# Fitting a nanobody to a TetR family regulator

The surface this nanobody covers is built from helices, where aromatic and aliphatic side chains lie among charged ones. It belongs to a putative TetR family transcriptional regulator from Pseudomonas.

Target sequence: MSGRGRPREFDRHEALVKAMLLFWDKGYDGTSLSELMGVMKIKSPSLYAAFGSKEDLFLEALELYWSTVGEEIWSELYKYERAQDSIQAVLLATARILTREDRPHGCFVTQTDLNSPLPNLRVGLKVLRCKPFEMLKNRLRLGQASREIGEHVDCESLANYYGVVQRGMAMVARDGSPRDALEKVAGHAMGNWGAVVPDPLAH

Starting nanobody: EVQLVESGGGLVQPGRSLTLSCAASGFTISTYQLGWYRQAPGKQRELVAAIFGELTIYADSVKGRFTISRDNAKNSIYLQMNSLRPEDTALYYCAAGGPFGVLYDYWGQGTQVTVSS

Here is the predicted structure of the unmutated complex.
């Protein structure tokens, strides 16, 4: 329903959220400009004036995803004193957040094809896809500094392990795996913690 | 106030090198994602190099020739550009963003690099 506003008035943020949800559901190539204009409830001139191009809109949508959904998951990394609890929280948040019924399942960033022919999209996407591994590594190194984790533990290798687990959880969430199945994956992954990070109380 | 100020651009012959510098103020760069963009006349701005923690990422067109780095003590970001080509001619911007915000919220005014014989 059109209400009483002039054709050029629209909520840019609300329109971007709608575009993000559509791109998240269908991908860049699977989403037409016509579909975008439909869900955003704007016409072509307004879309180009506000966002530039479909490519620019897609990148803005990825950035919105990271600053909202990405933050919901990855901010857990810094909410706990122990690195063990922080890693567990990220995995459990992944299971909870990427299986919500009120939006697409799985991770918008990791499902997006890295083989895009557009230079800015390809490089920016690679940054977003690689950041979680760097964040995990840094968090584990904070655990070393606090002596939770031994000095000789290979934090990069351990970060790669948990990062691969989290990414796999996101992929199968997209494929329809339910939250409780993914919580069990998190449990199995965290069950190995004692084997790779020895208990400091062992002495 | 957050500021990014680029320097080090200029006119150089093909095959030569330049180092671009970006002085940051109003924030500490150590926890930010940092990048260098370039924009040639009539073209879209493109990200050529990014750094976050120990992670560095480069556009294919500059990989092996350009190196992004930072000096946390000087709160500065650098782009070493080797084996410069005429197609590297552009206005170069440094950019910064928080880890959970948009990729890059803050931008410098740019420094011109012109590669011409």
């Amino acid at each position: 329903m059109s209400g009483r506003g002039r054709p050029r008035e629209f909520d840019r943020h609300e329109a971007l959220v709608k575009a993000m949800l559509l791109f998240w559901d269908k991908g860049y190539d699977g989403t037409s400009l016509s579909e975008l204009m439909g869900v955003m409830k704007i016409k072509s001139p307004s879309l180009y004036a506000a966002f530039g191009s479909k490519e620019d809109l897609f990148l803005e949508a990825l950035e919105l995803y990271w600053s909202t959904v990405g933050e919901e998951i990855w901010s857990e990394l810094y909410k706990y004193e122990r690195a063990q609890d922080s890693i567990q929280a990220v995995l459990l948040a992944t299971a909870r957040i990427l299986t919500r019924e009120d939006r697409p399942h799985g991770c918008f960033v990791t499902q997006t094809d890295l083989n895009s022919p557009l230079p800015n999209l390809r490089v920016g996407l690679k940054v977003l896809r690689c950041k979680p591994f760097e964040m995990l590594k840094n968090r584990l190194r904070l655990g070393q500094a606090s002596r939770e984790i031994g000095e000789h533990v290979d934090c990069e290798s351990l970060a790669n392990y948990y990062g691969v687990v989290q990414r796999g959880m996101a992929m199968v969430a997209r494929d329809g795996s339910p939250r409780d199945a993914l919580e069990k994956v998190a449990g199995h992954a965290m069950g190995n913690w004692g084997a790779v990070v020895p208990d400091p109380l062992a002495h | 106030e957050v500021q990014l100020v680029e320097s080090g651009g200029g006119l150089v012959q093909p095959g030569r090198s330049l180092t671009l510098s970006c002085a940051a103020s109003g924030f500490t760069i150590s926890t930010y994602q940092l990048g260098w963009y370039r924009q040639a006349p009539g073209k879209q701005r493109e990200l050529v190099a990014a750094i976050f923690g120990e992670l560095t990422i480069y556009a294919d067109s500059v990989k092996g020739r350009f190196t992004i780095s930072r000096d946390n003590a000087k709160n500065s970001i650098y782009l070493q550009m080797n084996s410069l080509r005429p197609e590297d001619t552009a206005l170069y911007y440094c950019a910064a963003g928080g880890p959970f915000g948009v990729l890059y919220d803050y931008w410098g005014q740019g420094t011109q690099v012109t590669v011409s014989s």

Every structure and binding outcome here is computed, with nothing measured in the lab. Numbering runs sequentially along each chain, without an antibody scheme.

At the start, the nanobody's CDR2 loop lies along the target helix carrying Val127, Lys131 and Glu134. CDR1 also reaches Lys131, while CDR3 extends to the target's Glu63, Trp66 and Tyr78. Each candidate changes the working design, the best nanobody so far, and is compared with it.

1. Problem: How do Pro99 to Gln and Val102 to Lys, both in CDR3, affect affinity? Solution: Predicted affinity increases, and both changes are kept. Gln99 retains proline's backbone hydrogen bonds to target Trp66 and Lys131, adds a hydrogen bond to Tyr78, and rests against Tyr78 and Met135. Lys102 leans on target Glu63, which valine only grazed. Either change could be responsible.

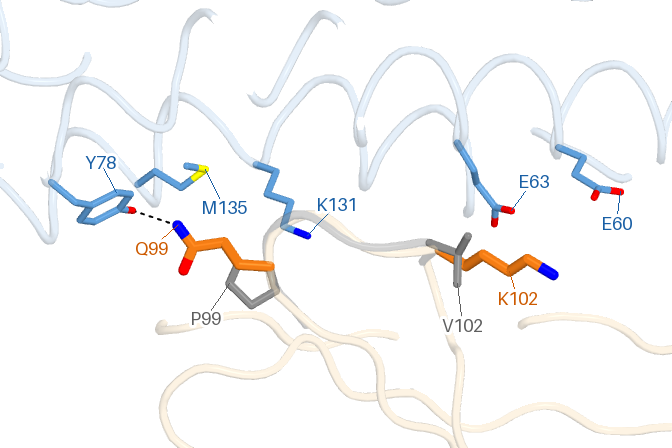
Pro99 to Gln and Val102 to Lys near target Glu63, Tyr78 and Met135, with old side chains gray, new ones orange and target residues blue. Dashes in these pictures mark polar contacts in a single prediction; the text follows the consensus of the predictions, so the two can differ.

2. Problem: Is binding increased, decreased or unchanged by Ile57 to Val in CDR2? Solution: Increased, in the prediction, so Val57 joins the working design. Both side chains touch target Val123, Lys126 and Val127, so the contacts do not explain the gain.

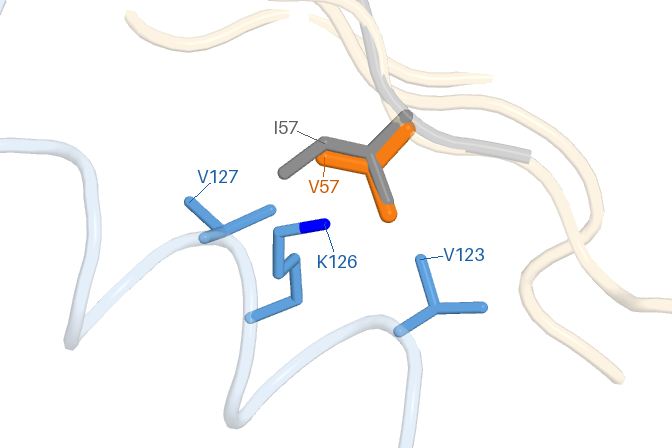
Ile57 to Val beside target Val123, Lys126 and Val127.

3. Problem: Do Ala59 to Phe in CDR2 and Gln99 to Ile in CDR3 improve complementarity? Solution: No, modelled binding worsens, and neither is kept. Phe59 reaches target Pro119, but Ile99 loses the hydrogen bond and packing with target Tyr78. That loss may outweigh the new contact.

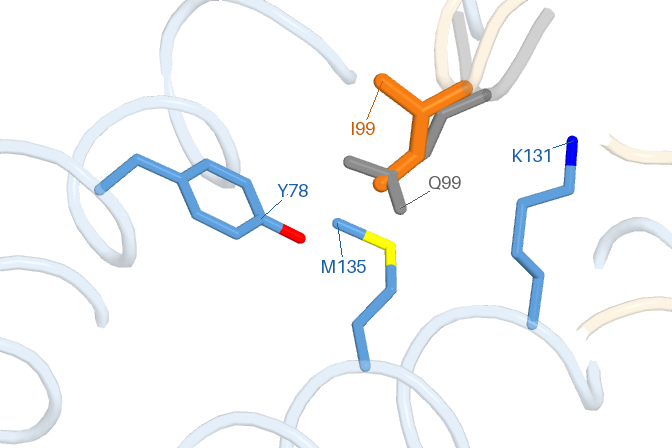
Gln99 to Ile with target Tyr78, Lys131 and Met135.

4. Problem: Can a candidate with Leu55 to Ile and Tyr58 to Pro in CDR2, plus Phe100 to Ile in CDR3, out-bind the working design? Solution: No, it is predicted to fall far short, with no reliable binding arrangement. Leu55 had covered target Cys130 and Glu134, and Phe100 a broad patch including target Trp66, Trp74 and Met135. Losing the ring could strip away packing, and proline could distort CDR2, but the effects cannot be separated.

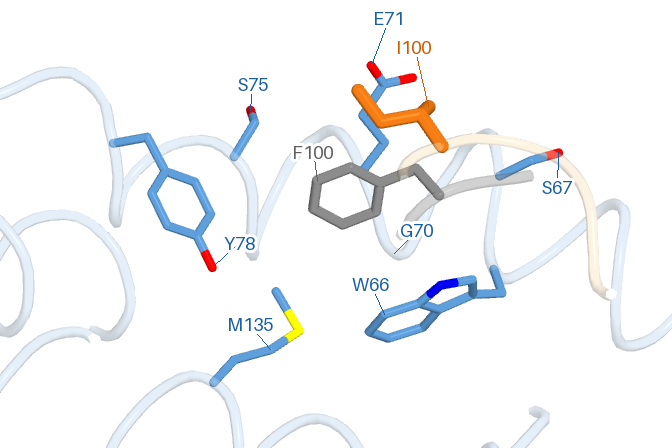
Phe100 to Ile, overlaid on the earlier pose, with target Trp66, Glu71, Tyr78 and Met135.

5. Problem: How would binding shift with Glu54 to Lys and Thr56 to Lys in CDR2, plus Leu103 to Asp in CDR3? Solution: It is expected to weaken greatly, and the nanobody's placement becomes uncertain. Glu54 had formed salt bridges with target Lys137 and Arg141, which would probably repel lysine. Asp103 would bring negative charge to where leucine met target Glu63, Val127 and Leu128. Thr56 had no consistent partner.

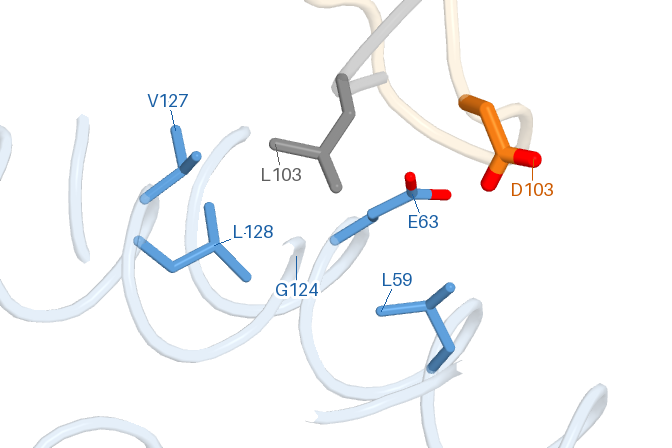
Leu103 to Asp, overlaid on the earlier pose, with target Glu63, Val127 and Leu128.

6. Problem: Is Gln33 to Trp in CDR1 a neutral change? Solution: No, it is predicted to be highly detrimental, and no dependable complex emerges. Glutamine had hydrogen bonded to target Lys131. Tryptophan lacks that accepting oxygen and may also be too bulky.

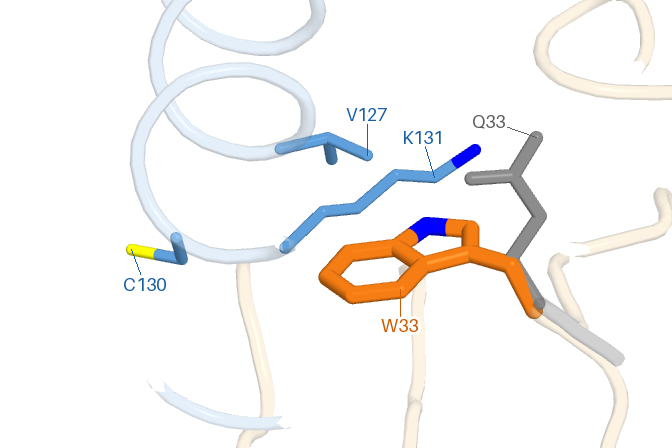
Gln33 to Trp near target Val127, Cys130 and Lys131.

7. Problem: What do Phe52 to Tyr and Glu54 to Asp in CDR2, with Gln99 to Gly in CDR3, do to affinity? Solution: Computed affinity decreases sharply. Tyr52 keeps the same partners, and Asp54 keeps the salt bridges, though it sits near the like charge of target Glu134. Gly99 lets go of target Trp66, Tyr78 and Met135, and the binder's Leu103 also loses contacts, so a looser CDR3 is a plausible cause.

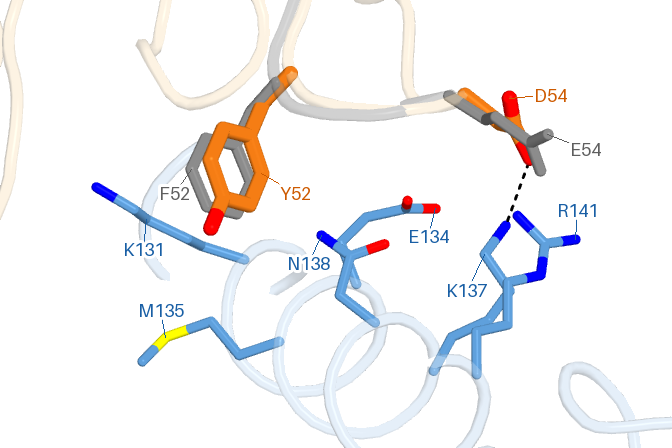
Glu54 to Asp and Phe52 to Tyr with target Lys131, Glu134, Lys137 and Arg141.

8. Problem: Does Gly101 to Val in CDR3 leave binding increased, decreased or unchanged? Solution: Greatly decreased, by prediction. Like glycine, valine hardly meets the target, and the binder's Leu103 now loses its backbone hydrogen bond to target Glu63 and its contact with Gly124 and Val127. The loop may need a backbone shape that glycine adopts more easily.

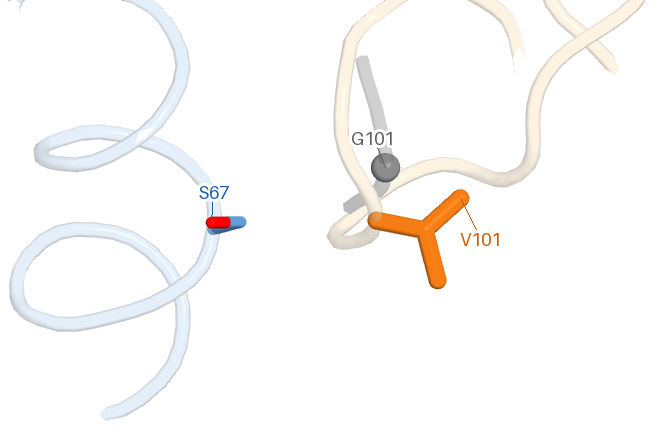
Gly101 to Val beside target Ser67.

9. Problem: Do Gln33 to Phe in CDR1 and Val57 to Phe in CDR2 improve the fit? Solution: No, modelled binding is far worse. Position 33 trades its hydrogen bond to target Lys131 for contact with Val127, while Phe57 loses target Val123. The binder's Phe52 and Glu54 also give up contacts, suggesting that the added rings displace CDR2.

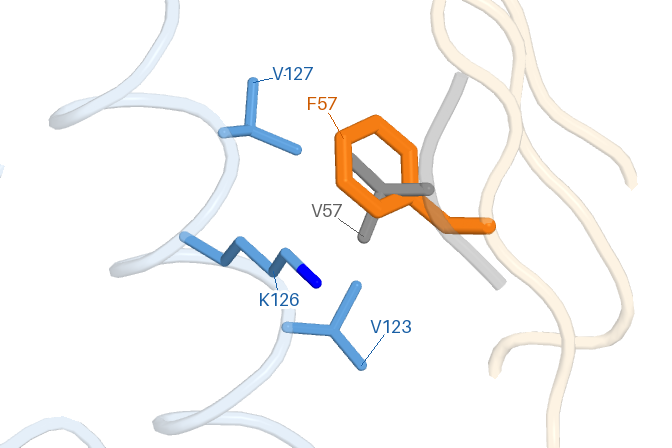
Val57 to Phe with target Val123, Lys126 and Val127.

10. Problem: Can a candidate with Phe52 to Tyr in CDR2, plus Gly98 to Ala and Lys102 to Val in CDR3, out-bind the working design? Solution: Yes, it is predicted to, and all three changes carry forward. Lysine touched only target Glu63, whereas Val102 nestles against Leu62, Glu63, Trp66 and Leu128, with a backbone hydrogen bond to Glu63. Tyr52 and Ala98 gain no partners, but the binder's Gly101 now hydrogen bonds to target Lys131, and its Leu103 leaves target Gly124, Val127 and Leu128. Val102 made little contact in the starting design, so its fit probably depends on the surrounding loop.

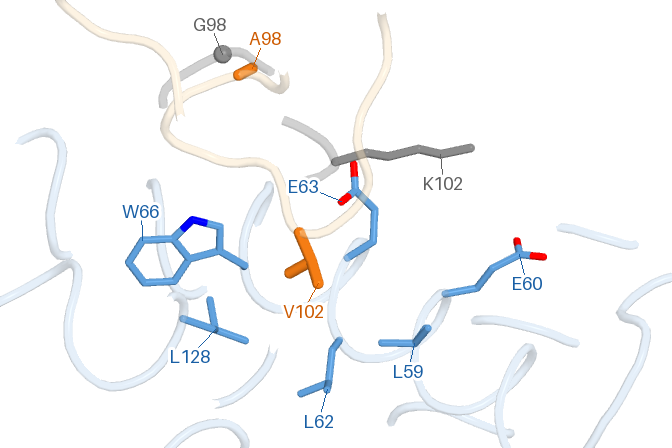
Lys102 to Val and Gly98 to Ala with target Leu62, Glu63, Trp66 and Leu128.

11. Problem: How would binding shift if CDR3 took on Leu103 to Tyr? Solution: It is expected to weaken, so leucine stays. Tyrosine keeps the contacts with target Leu59 and Glu63, and it also touches Glu60 and hydrogen bonds to its backbone. These additions leave the decline unexplained.

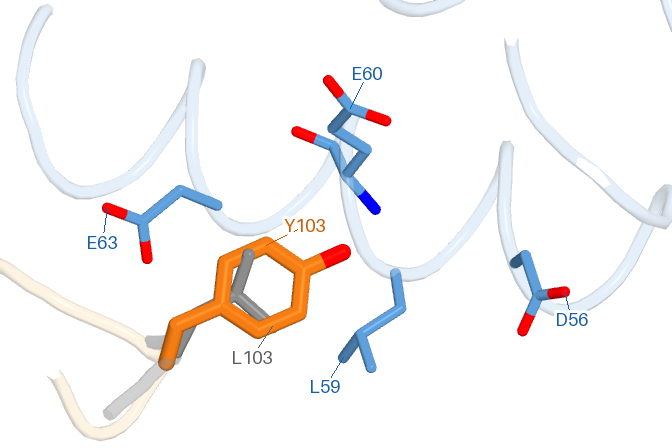
Leu103 to Tyr near target Leu59, Glu60 and Glu63.

12. Problem: Is Gln99 to Ile in CDR3 neutral on its own? Solution: No, it is detrimental to predicted binding. Isoleucine preserves the backbone hydrogen bonds and touches target Met135, but gives up Tyr78. With the change isolated, glutamine's hydrogen bond to that tyrosine looks valuable.

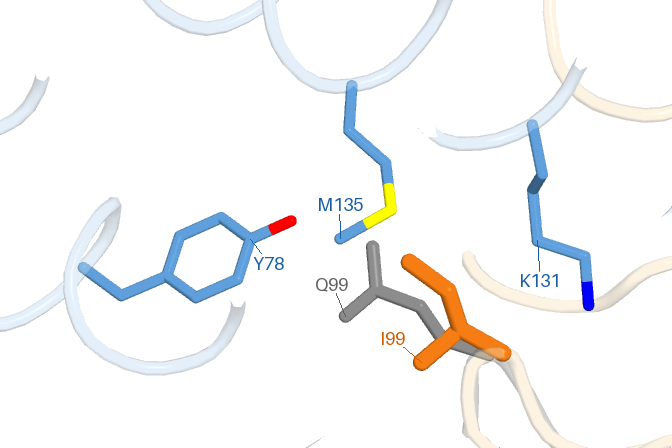
Gln99 to Ile beside target Tyr78, Lys131 and Met135.

13. Problem: What is the effect on affinity of Tyr52 to Phe and Leu55 to Val, both in CDR2? Solution: Predicted affinity drops steeply, leaving no trustworthy pose. Earlier working designs accommodated Phe52, so suspicion falls on valine, which may be too short to cover target Cys130 and Glu134 as leucine did.

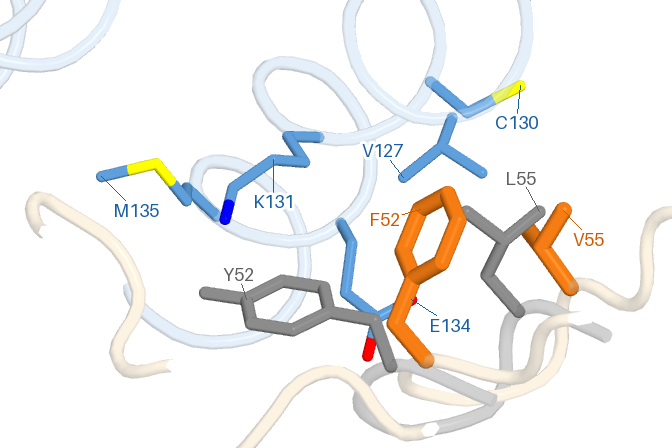
Tyr52 to Phe and Leu55 to Val with target Cys130, Lys131, Glu134 and Met135.

14. Problem: Is binding raised, lowered or unchanged by Leu55 to Lys in CDR2? Solution: Computed binding is much lower, and the nanobody cannot be placed with confidence. Although target Glu134 offers an opposite charge, the spot between it and Cys130 seems to favor leucine's particular nonpolar shape.

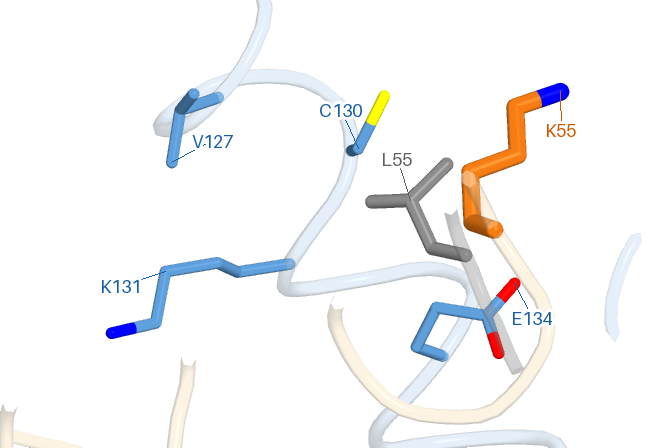
Leu55 to Lys near target Cys130 and Glu134.

15. Problem: Do Leu55 to Lys in CDR2, with Phe100 to Met and Val102 to Tyr in CDR3, improve complementarity? Solution: No, predicted binding worsens severely, with no credible complex to inspect. All three original side chains supplied nonpolar packing. Lys55 was damaging alone, so this says little about the other two changes.

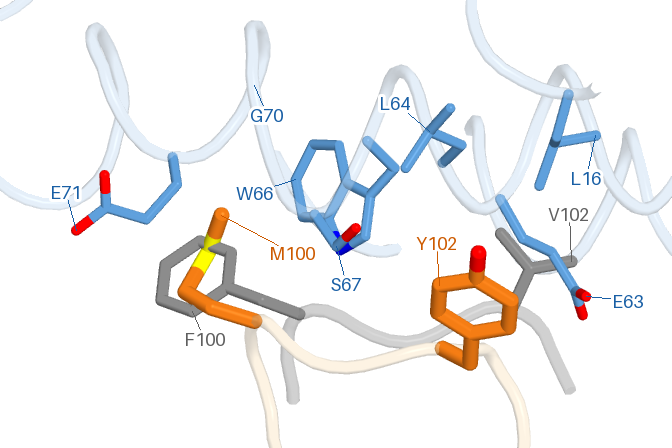
Phe100 to Met and Val102 to Tyr with target Glu63, Trp66 and Glu71.

16. Problem: Can a candidate with Gly53 to His in CDR2 and Val102 to Arg in CDR3 out-bind the working design? Solution: No, the prediction is roughly a tie, and the working design stands. His53 meets target Glu134 and Asn138, where glycine made little contact. Arg102 forms a salt bridge with target Glu63 but leaves Leu62, Trp66 and Leu128, while the binder's Leu103 regains its earlier packing. Gains and losses may cancel.

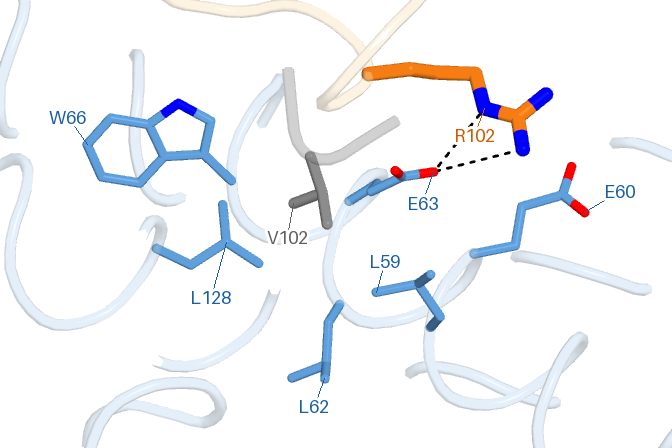
Val102 to Arg with target Glu60, Glu63, Trp66 and Leu128.

The best design overall is candidate 10, predicted to bind far better than the start. Its net changes are Phe52 to Tyr, Ile57 to Val, Gly98 to Ala and Pro99 to Gln.

Final nanobody: EVQLVESGGGLVQPGRSLTLSCAASGFTISTYQLGWYRQAPGKQRELVAAIYGELTVYADSVKGRFTISRDNAKNSIYLQMNSLRPEDTALYYCAAGAQFGVLYDYWGQGTQVTVSS

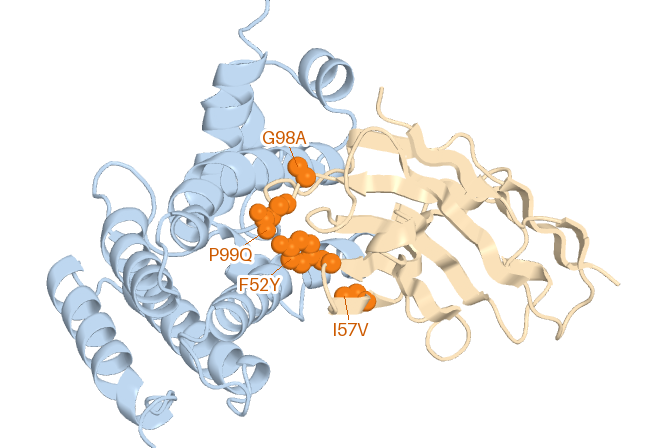
The final complex, with the target pale blue, the binder pale orange and side chains that differ from the start as orange spheres.

In CDR1 and CDR2, the predictions favor a hydrogen bond acceptor, Gln33, facing target Lys131, and an acid, Glu54, facing target Lys137 and Arg141. Packing comes from an aromatic ring at 52, leucine at 55 against target Cys130 and Glu134, and a compact valine at 57. In the framework, the untested Leu47 and Asp60 meet target Val123 and Arg122, respectively.

In CDR3, they favor Gln99 hydrogen bonding to target Tyr78, glycine at 101, and leucine over tyrosine at 103. Phe100 covers the patch around target Trp66 and Trp74, though it is never changed alone. Position 102 appears more tolerant, taking valine or, alongside His53, arginine.

The predictions argue against large rings at 33, lysine at 55, isoleucine at 99 and valine at 101. Combined changes also cast doubt on isoleucine or valine at 55, positive charge at 54 and negative charge at 103. Extra contacts alone do not ensure better predicted binding on this surface.